# Shaping a nanobody against a FlgD Ig-like domain

An arginine on a loop is the most distinctive residue of this site, a positive charge beside strands rich in valine, isoleucine and threonine. The target is a FlgD Ig-like domain-containing protein from unclassified Elusimicrobiota.

Target sequence, possibly one domain of the protein: MNYIASTLALSALLAAPASAAFKLTEVSPRVFSPREGNTAISRAWFRFSNPEGAEVTIRIFDINGRLVRRNLEYSGADMFWNGRDQGGALVKGGVYIYQIESGDKVLTGTVVVAI

Starting nanobody: EVQLVESGGGLVQAGGSLRLSCAASGSIAGALVVGWYRQAPGKQRVVVASIERDGGTFYSNSVKGRFTISRDNAKNTVYLQMNSLKPEDTAVYYCWLLENIGSNYWGQGTQVTVSS

All structures and binding outcomes here are computational estimates, and none has been measured. Numbering runs sequentially along each chain, without an antibody scheme. Mutations are always in the binder, and each mutant is built on and compared with the incumbent, the best design so far.

## p.Val33Ala, p.Gly56Arg and p.Tyr59Phe

Together, p.Val33Ala, p.Gly56Arg and p.Tyr59Phe are expected to enhance affinity greatly, and all three carry forward. In CDR1, Ala33 gives up the valine's packing on target Thr110. In CDR2, Arg56 lies against target Arg30 despite their like charges, while position 59 makes no lasting contact either way.

The binder's Glu52, already salt-bridged to Arg30 and hydrogen-bonded to Thr110, adds a bond to the Thr110 backbone, while framework Tyr37 loses target Ile63. The smaller alanine may let CDR2 settle closer, but no mutation can be credited individually.

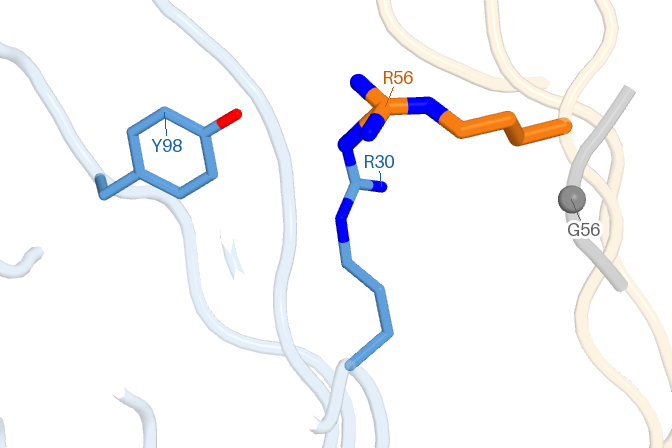
p.Gly56Arg near target Arg30 and Tyr98, with the old side chain gray, the new one orange and target residues blue. In every panel, a dashed line is a polar contact in that particular model; only those that persist from model to model count as bonds in the text.

## p.Ile101Trp

With p.Ile101Trp, the mutant underperforms badly in silico. CDR3's Ile101 rests on target Phe61, Ile97 and Gln99, whereas the tryptophan version cannot be placed reliably. The indole is probably too bulky for that spot.

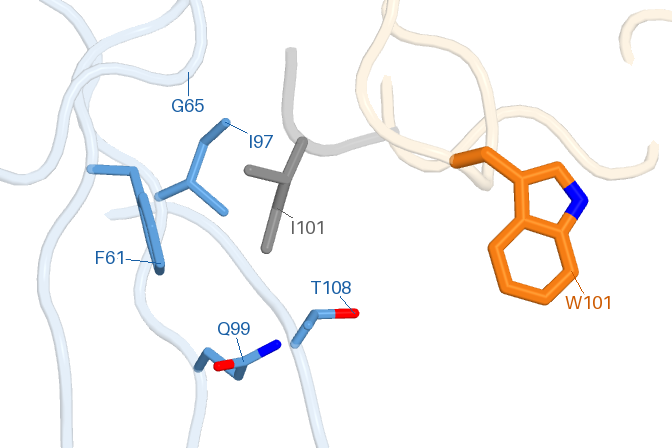
p.Ile101Trp overlaid on the earlier pose, with target Phe61, Ile97 and Gln99.

## p.Arg53Lys, p.Ile101Phe and p.Gly102Lys

Combining p.Arg53Lys, p.Ile101Phe and p.Gly102Lys is expected to reduce affinity sharply. No dependable binding geometry emerges. In the incumbent, Arg53 only grazes target Thr108, and Gly102 skims target Asn64 and Gly65. Another ring at 101 is a plausible culprit, but the lysines could contribute.

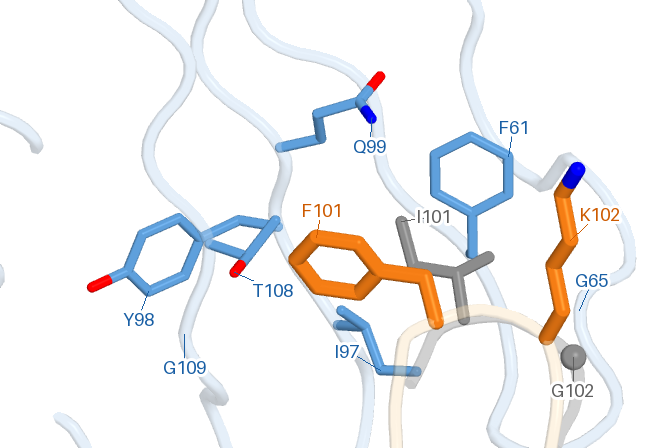
p.Ile101Phe and p.Gly102Lys overlaid on the earlier pose, near target Phe61, Gly65 and Ile97.

## p.Arg53Pro

Predicted affinity is essentially unchanged by p.Arg53Pro, so the incumbent stays. Proline drops the faint contact with target Thr108, suggesting that this CDR2 arginine contributes little.

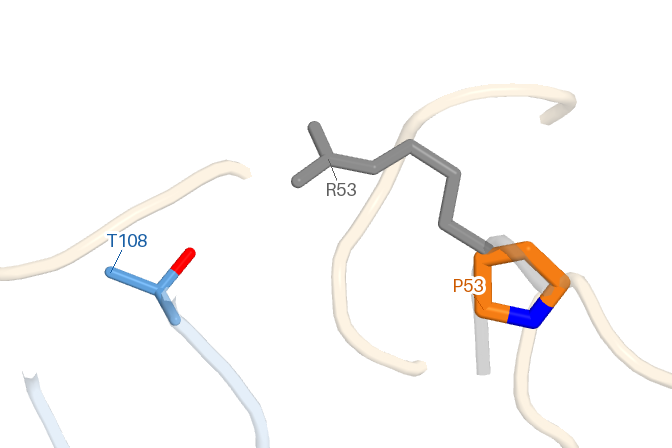
p.Arg53Pro beside target Thr108.

## p.Asn104Val

The p.Asn104Val mutant outperforms in silico and becomes the incumbent. Where the CDR3 asparagine only brushed target Ile63 and Asn64, valine packs against both. A compact hydrophobic side chain plausibly suits the isoleucine better than an amide does.

The framework engages too: Tyr37 regains Ile63 and hydrogen-bonds to the backbone of target Val95, and Val47 meets target Gly94. Glu52 loses its bond to the Thr110 backbone.

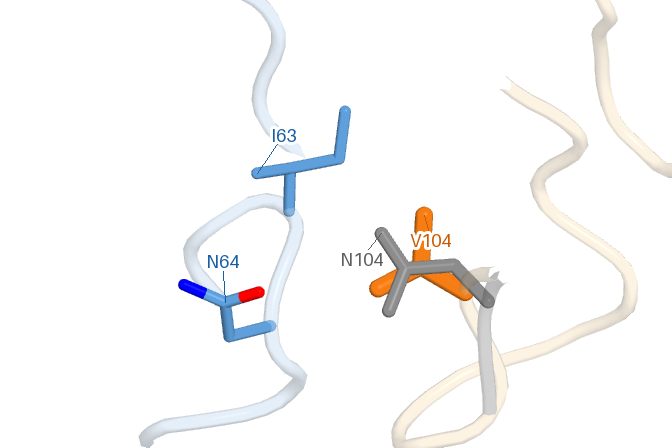
p.Asn104Val with target Ile63 and Asn64.

## p.Gly102Tyr

A large loss of affinity is predicted for p.Gly102Tyr. Glycine's light touch on target Asn64 and Gly65 disappears, and the tyrosine finds no steady partner, although the binder's Ile101 picks up target Thr108. CDR3 may shift to accommodate the ring.

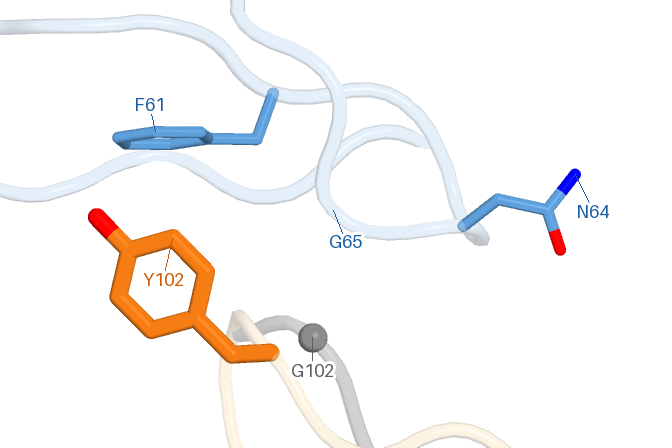
p.Gly102Tyr near target Phe61, Asn64 and Gly65.

## p.Gly102Leu

Likewise, p.Gly102Leu underperforms by a wide margin in silico. Leucine makes no stable contact. Ile101 again reaches target Thr108, and framework Trp106 hydrogen-bonds to target Asn64, but these additions evidently do not compensate for losing the glycine.

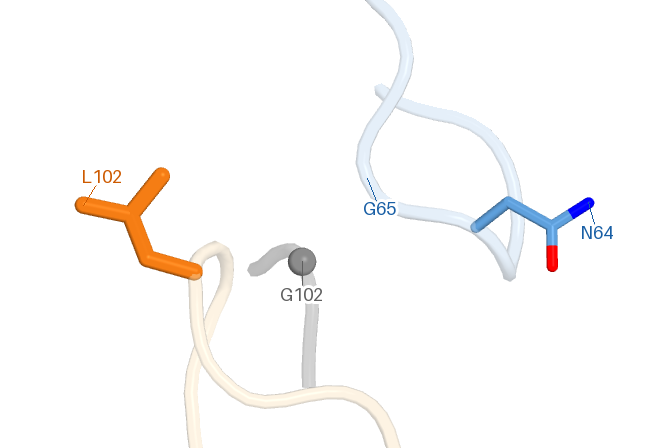
p.Gly102Leu beside target Asn64 and Gly65.

## p.Glu52Tyr, p.Arg53Thr and p.Asn100Thr

The trio p.Glu52Tyr, p.Arg53Thr and p.Asn100Thr is expected to reduce affinity severely. The modelled complex is too uncertain to read contacts from. Arg53 and CDR3's Asn100 had only grazed target Thr108, so suspicion falls on Tyr52, which cannot reproduce the salt bridge to target Arg30.

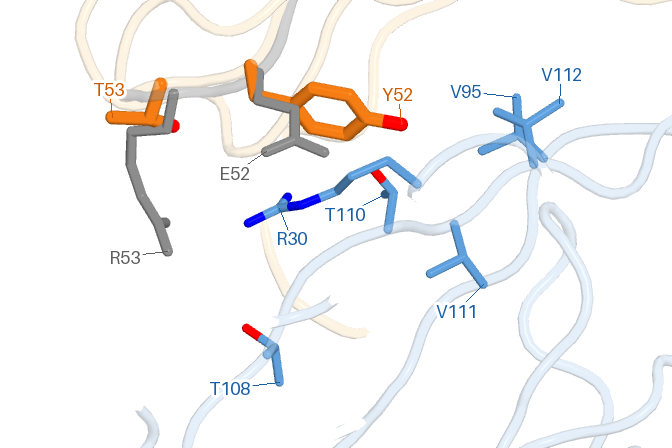
p.Glu52Tyr and p.Arg53Thr overlaid on the earlier pose, with target Arg30, Thr108 and Thr110.

## p.Arg53Lys, p.Leu98Tyr and p.Ile101Val

In silico, the mutant carrying p.Arg53Lys, p.Leu98Tyr and p.Ile101Val falls far behind. It has no trustworthy pose. CDR3's Leu98 and Ile101 both cover target Ile97 in the incumbent, so enlarging one while shortening the other may spoil a shared fit. Their effects cannot be separated from each other or from that of Lys53.

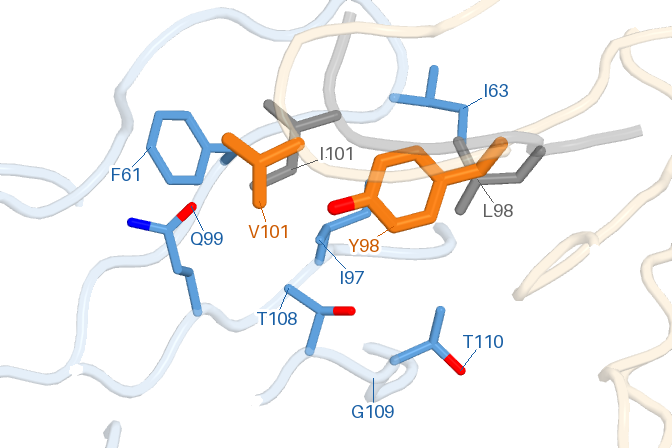
p.Ile101Val and p.Leu98Tyr around target Phe61, Ile63 and Ile97.

## p.Val104Met

Affinity is expected to drop steeply with p.Val104Met. Methionine keeps target Ile63 but loses Asn64. The binder's Tyr37 and Trp96 also come off Ile63, and Val47 leaves target Gly94. Hydrophobicity alone seems insufficient, as the longer chain may hold its neighbours away from the surface.

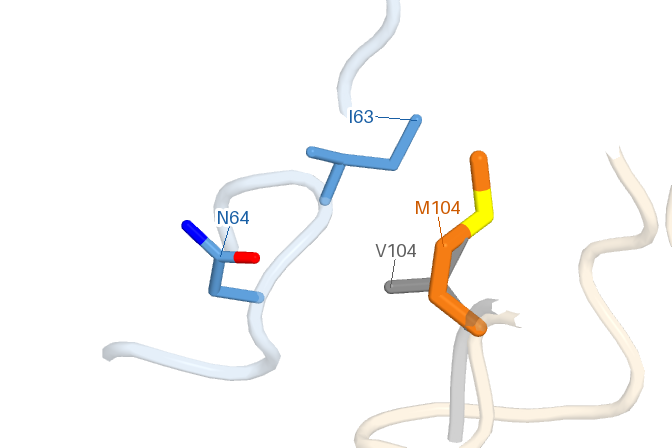
p.Val104Met with target Ile63 and Asn64.

## p.Glu52Gln

On its own, p.Glu52Gln is expected to reduce affinity greatly. Glutamine hydrogen-bonds to target Arg30 and Thr110, including the latter's backbone, but cannot form the salt bridge. Since the two side chains are nearly the same size, charge is the likely difference, perhaps especially with the binder's Arg56 so close to Arg30.

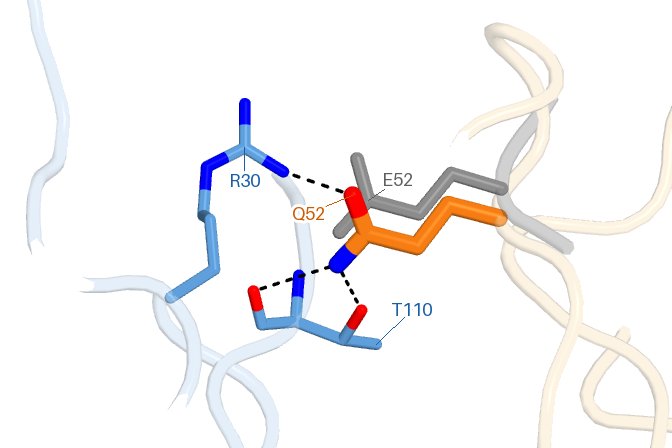
p.Glu52Gln with target Arg30 and Thr110.

## p.Arg53Thr

The p.Arg53Thr mutant performs about level with the incumbent in silico and is not kept. Like proline, threonine loses the marginal contact with target Thr108 at no evident cost. It is therefore an unlikely cause of the earlier triple mutant's decline.

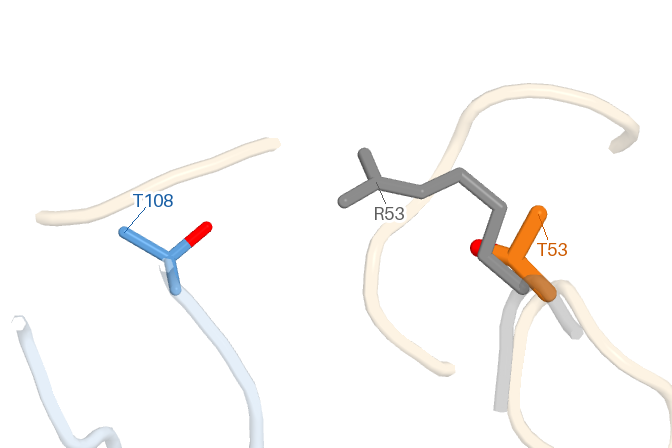
p.Arg53Thr beside target Thr108.

## p.Leu32Asn, p.Glu52Gln and p.Val104Arg

Introducing p.Leu32Asn, p.Glu52Gln and p.Val104Arg yields a mutant that underperforms heavily in silico. The nanobody docks differently. CDR1's Asn32 has no steady partner, whereas leucine lay on target Thr108, and Gln52 and Arg104 merely graze target Gly76 and Asn71, respectively. Gln52 is already costly alone, so this reveals little about the other two.

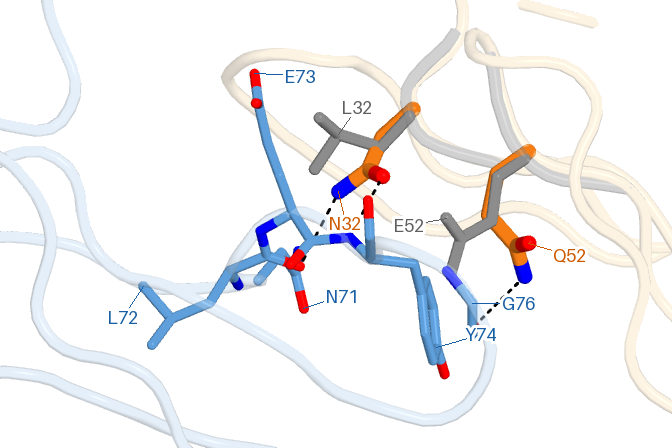
p.Glu52Gln and p.Leu32Asn, with the old binder overlaid on the new pose, near target Asn71, Tyr74 and Gly76.

## p.Gly102Ser

For p.Gly102Ser, the prediction is much weaker binding. Even this small side chain loses the light contact with target Asn64 and Gly65. With serine, leucine and tyrosine all disfavored, the loop probably needs a backbone conformation or close approach that glycine allows.

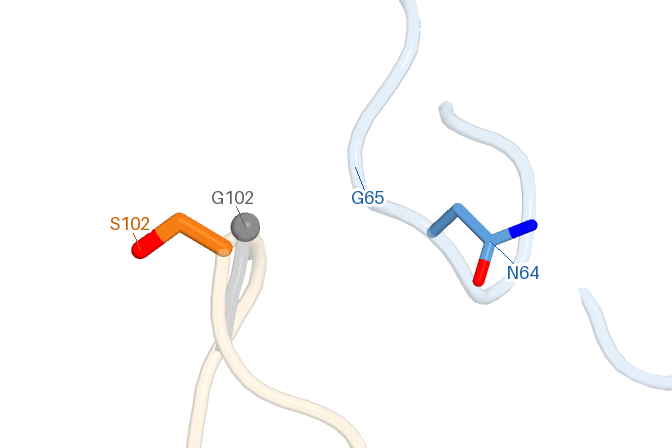
p.Gly102Ser beside target Asn64 and Gly65.

## p.Phe58Met

The p.Phe58Met mutation is expected to enhance affinity, making this the new incumbent. Methionine retains the CDR2 phenylalanine's packing on target Val31 and Val112 and adds Arg30. Its flexible chain may follow this surface better than a rigid ring can.

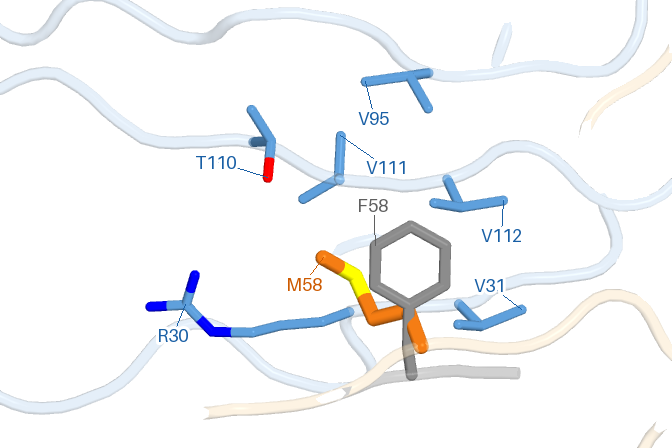
p.Phe58Met with target Arg30, Val31 and Val112.

## p.Arg56Ser, p.Gly102Arg and p.Val104Leu

Taken together, p.Arg56Ser, p.Gly102Arg and p.Val104Leu underperform substantially in silico. Ser56 removes the like-charge pairing with target Arg30 but also most of that contact, and Arg102 only skims target Gly65. Leu104 still meets target Ile63, while the binder's Trp106 loses it. Replacing Gly102 might suffice to explain the drop, leaving the other two mutations unresolved.

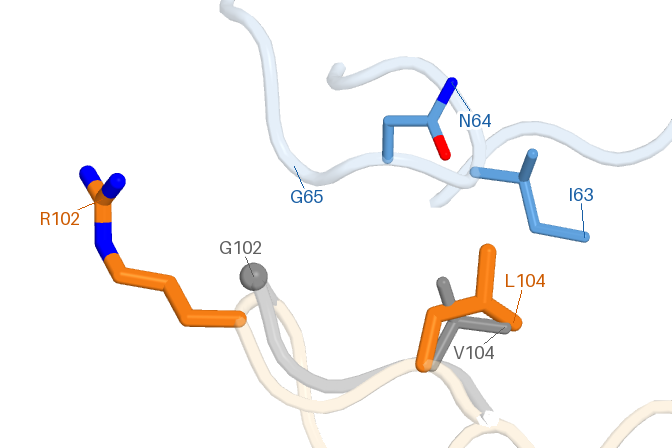
p.Val104Leu and p.Gly102Arg with target Ile63, Asn64 and Gly65.

## p.Leu98Phe

Much lower affinity is expected from p.Leu98Phe. Leucine sits against target Ile97, while the phenylalanine mutant has no credible placement. An aromatic ring may not fit here, which would also be consistent with the earlier mutant containing binder Tyr98.

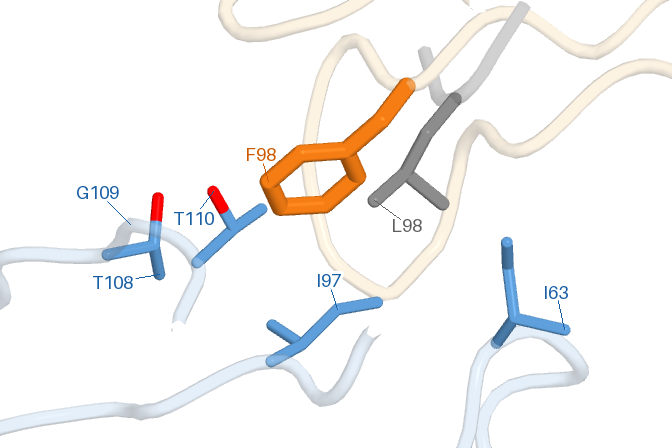
p.Leu98Phe near target Ile63, Ile97 and Thr110.

## The resulting design

The best design carries p.Val33Ala, p.Gly56Arg, p.Phe58Met, p.Tyr59Phe and p.Asn104Val. It far outperforms the starting nanobody in silico, and its interface is predicted with confidence.

Final sequence: EVQLVESGGGLVQAGGSLRLSCAASGSIAGALAVGWYRQAPGKQRVVVASIERDGRTMFSNSVKGRFTISRDNAKNTVYLQMNSLKPEDTAVYYCWLLENIGSVYWGQGTQVTVSS

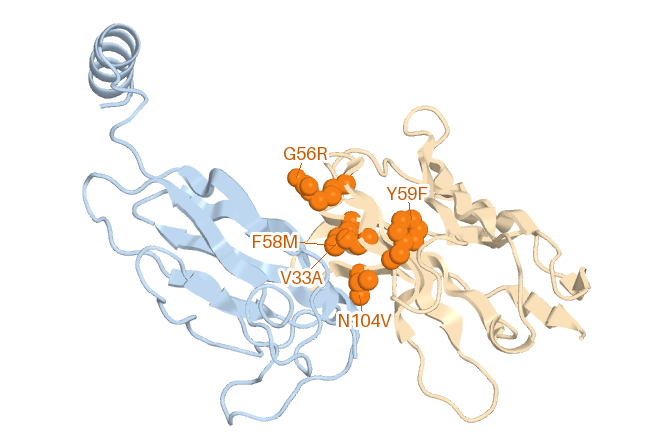
The final complex, with the target pale blue, the binder pale orange and side chains that differ from the start as orange spheres.

## What this target wants

Around target Arg30, the predictions favor a negative charge at binder position 52, where glutamate also hydrogen-bonds to Thr110. Flexible, hydrophobic Met58 is preferred over phenylalanine beside Arg30, Val31 and Val112. Arg56 packs on Arg30 too, though its benefit, like that of Ala33 and Phe59, is never isolated.

Around target Ile97 and Ile63, they favor closely fitting aliphatic side chains: Leu98, Ile101 and compact Val104, with glycine kept at 102. The binder's Tyr37, Val47, Trp96 and Trp106 together cover target Ile63, Gly94 and Val95, and Leu32 covers Thr108, although none of these is varied alone. Position 53 tolerates proline or threonine.

The predictions argue against neutralizing Glu52, placing aromatic rings at 98 or 101, lengthening 104 to methionine, or adding a side chain at 102.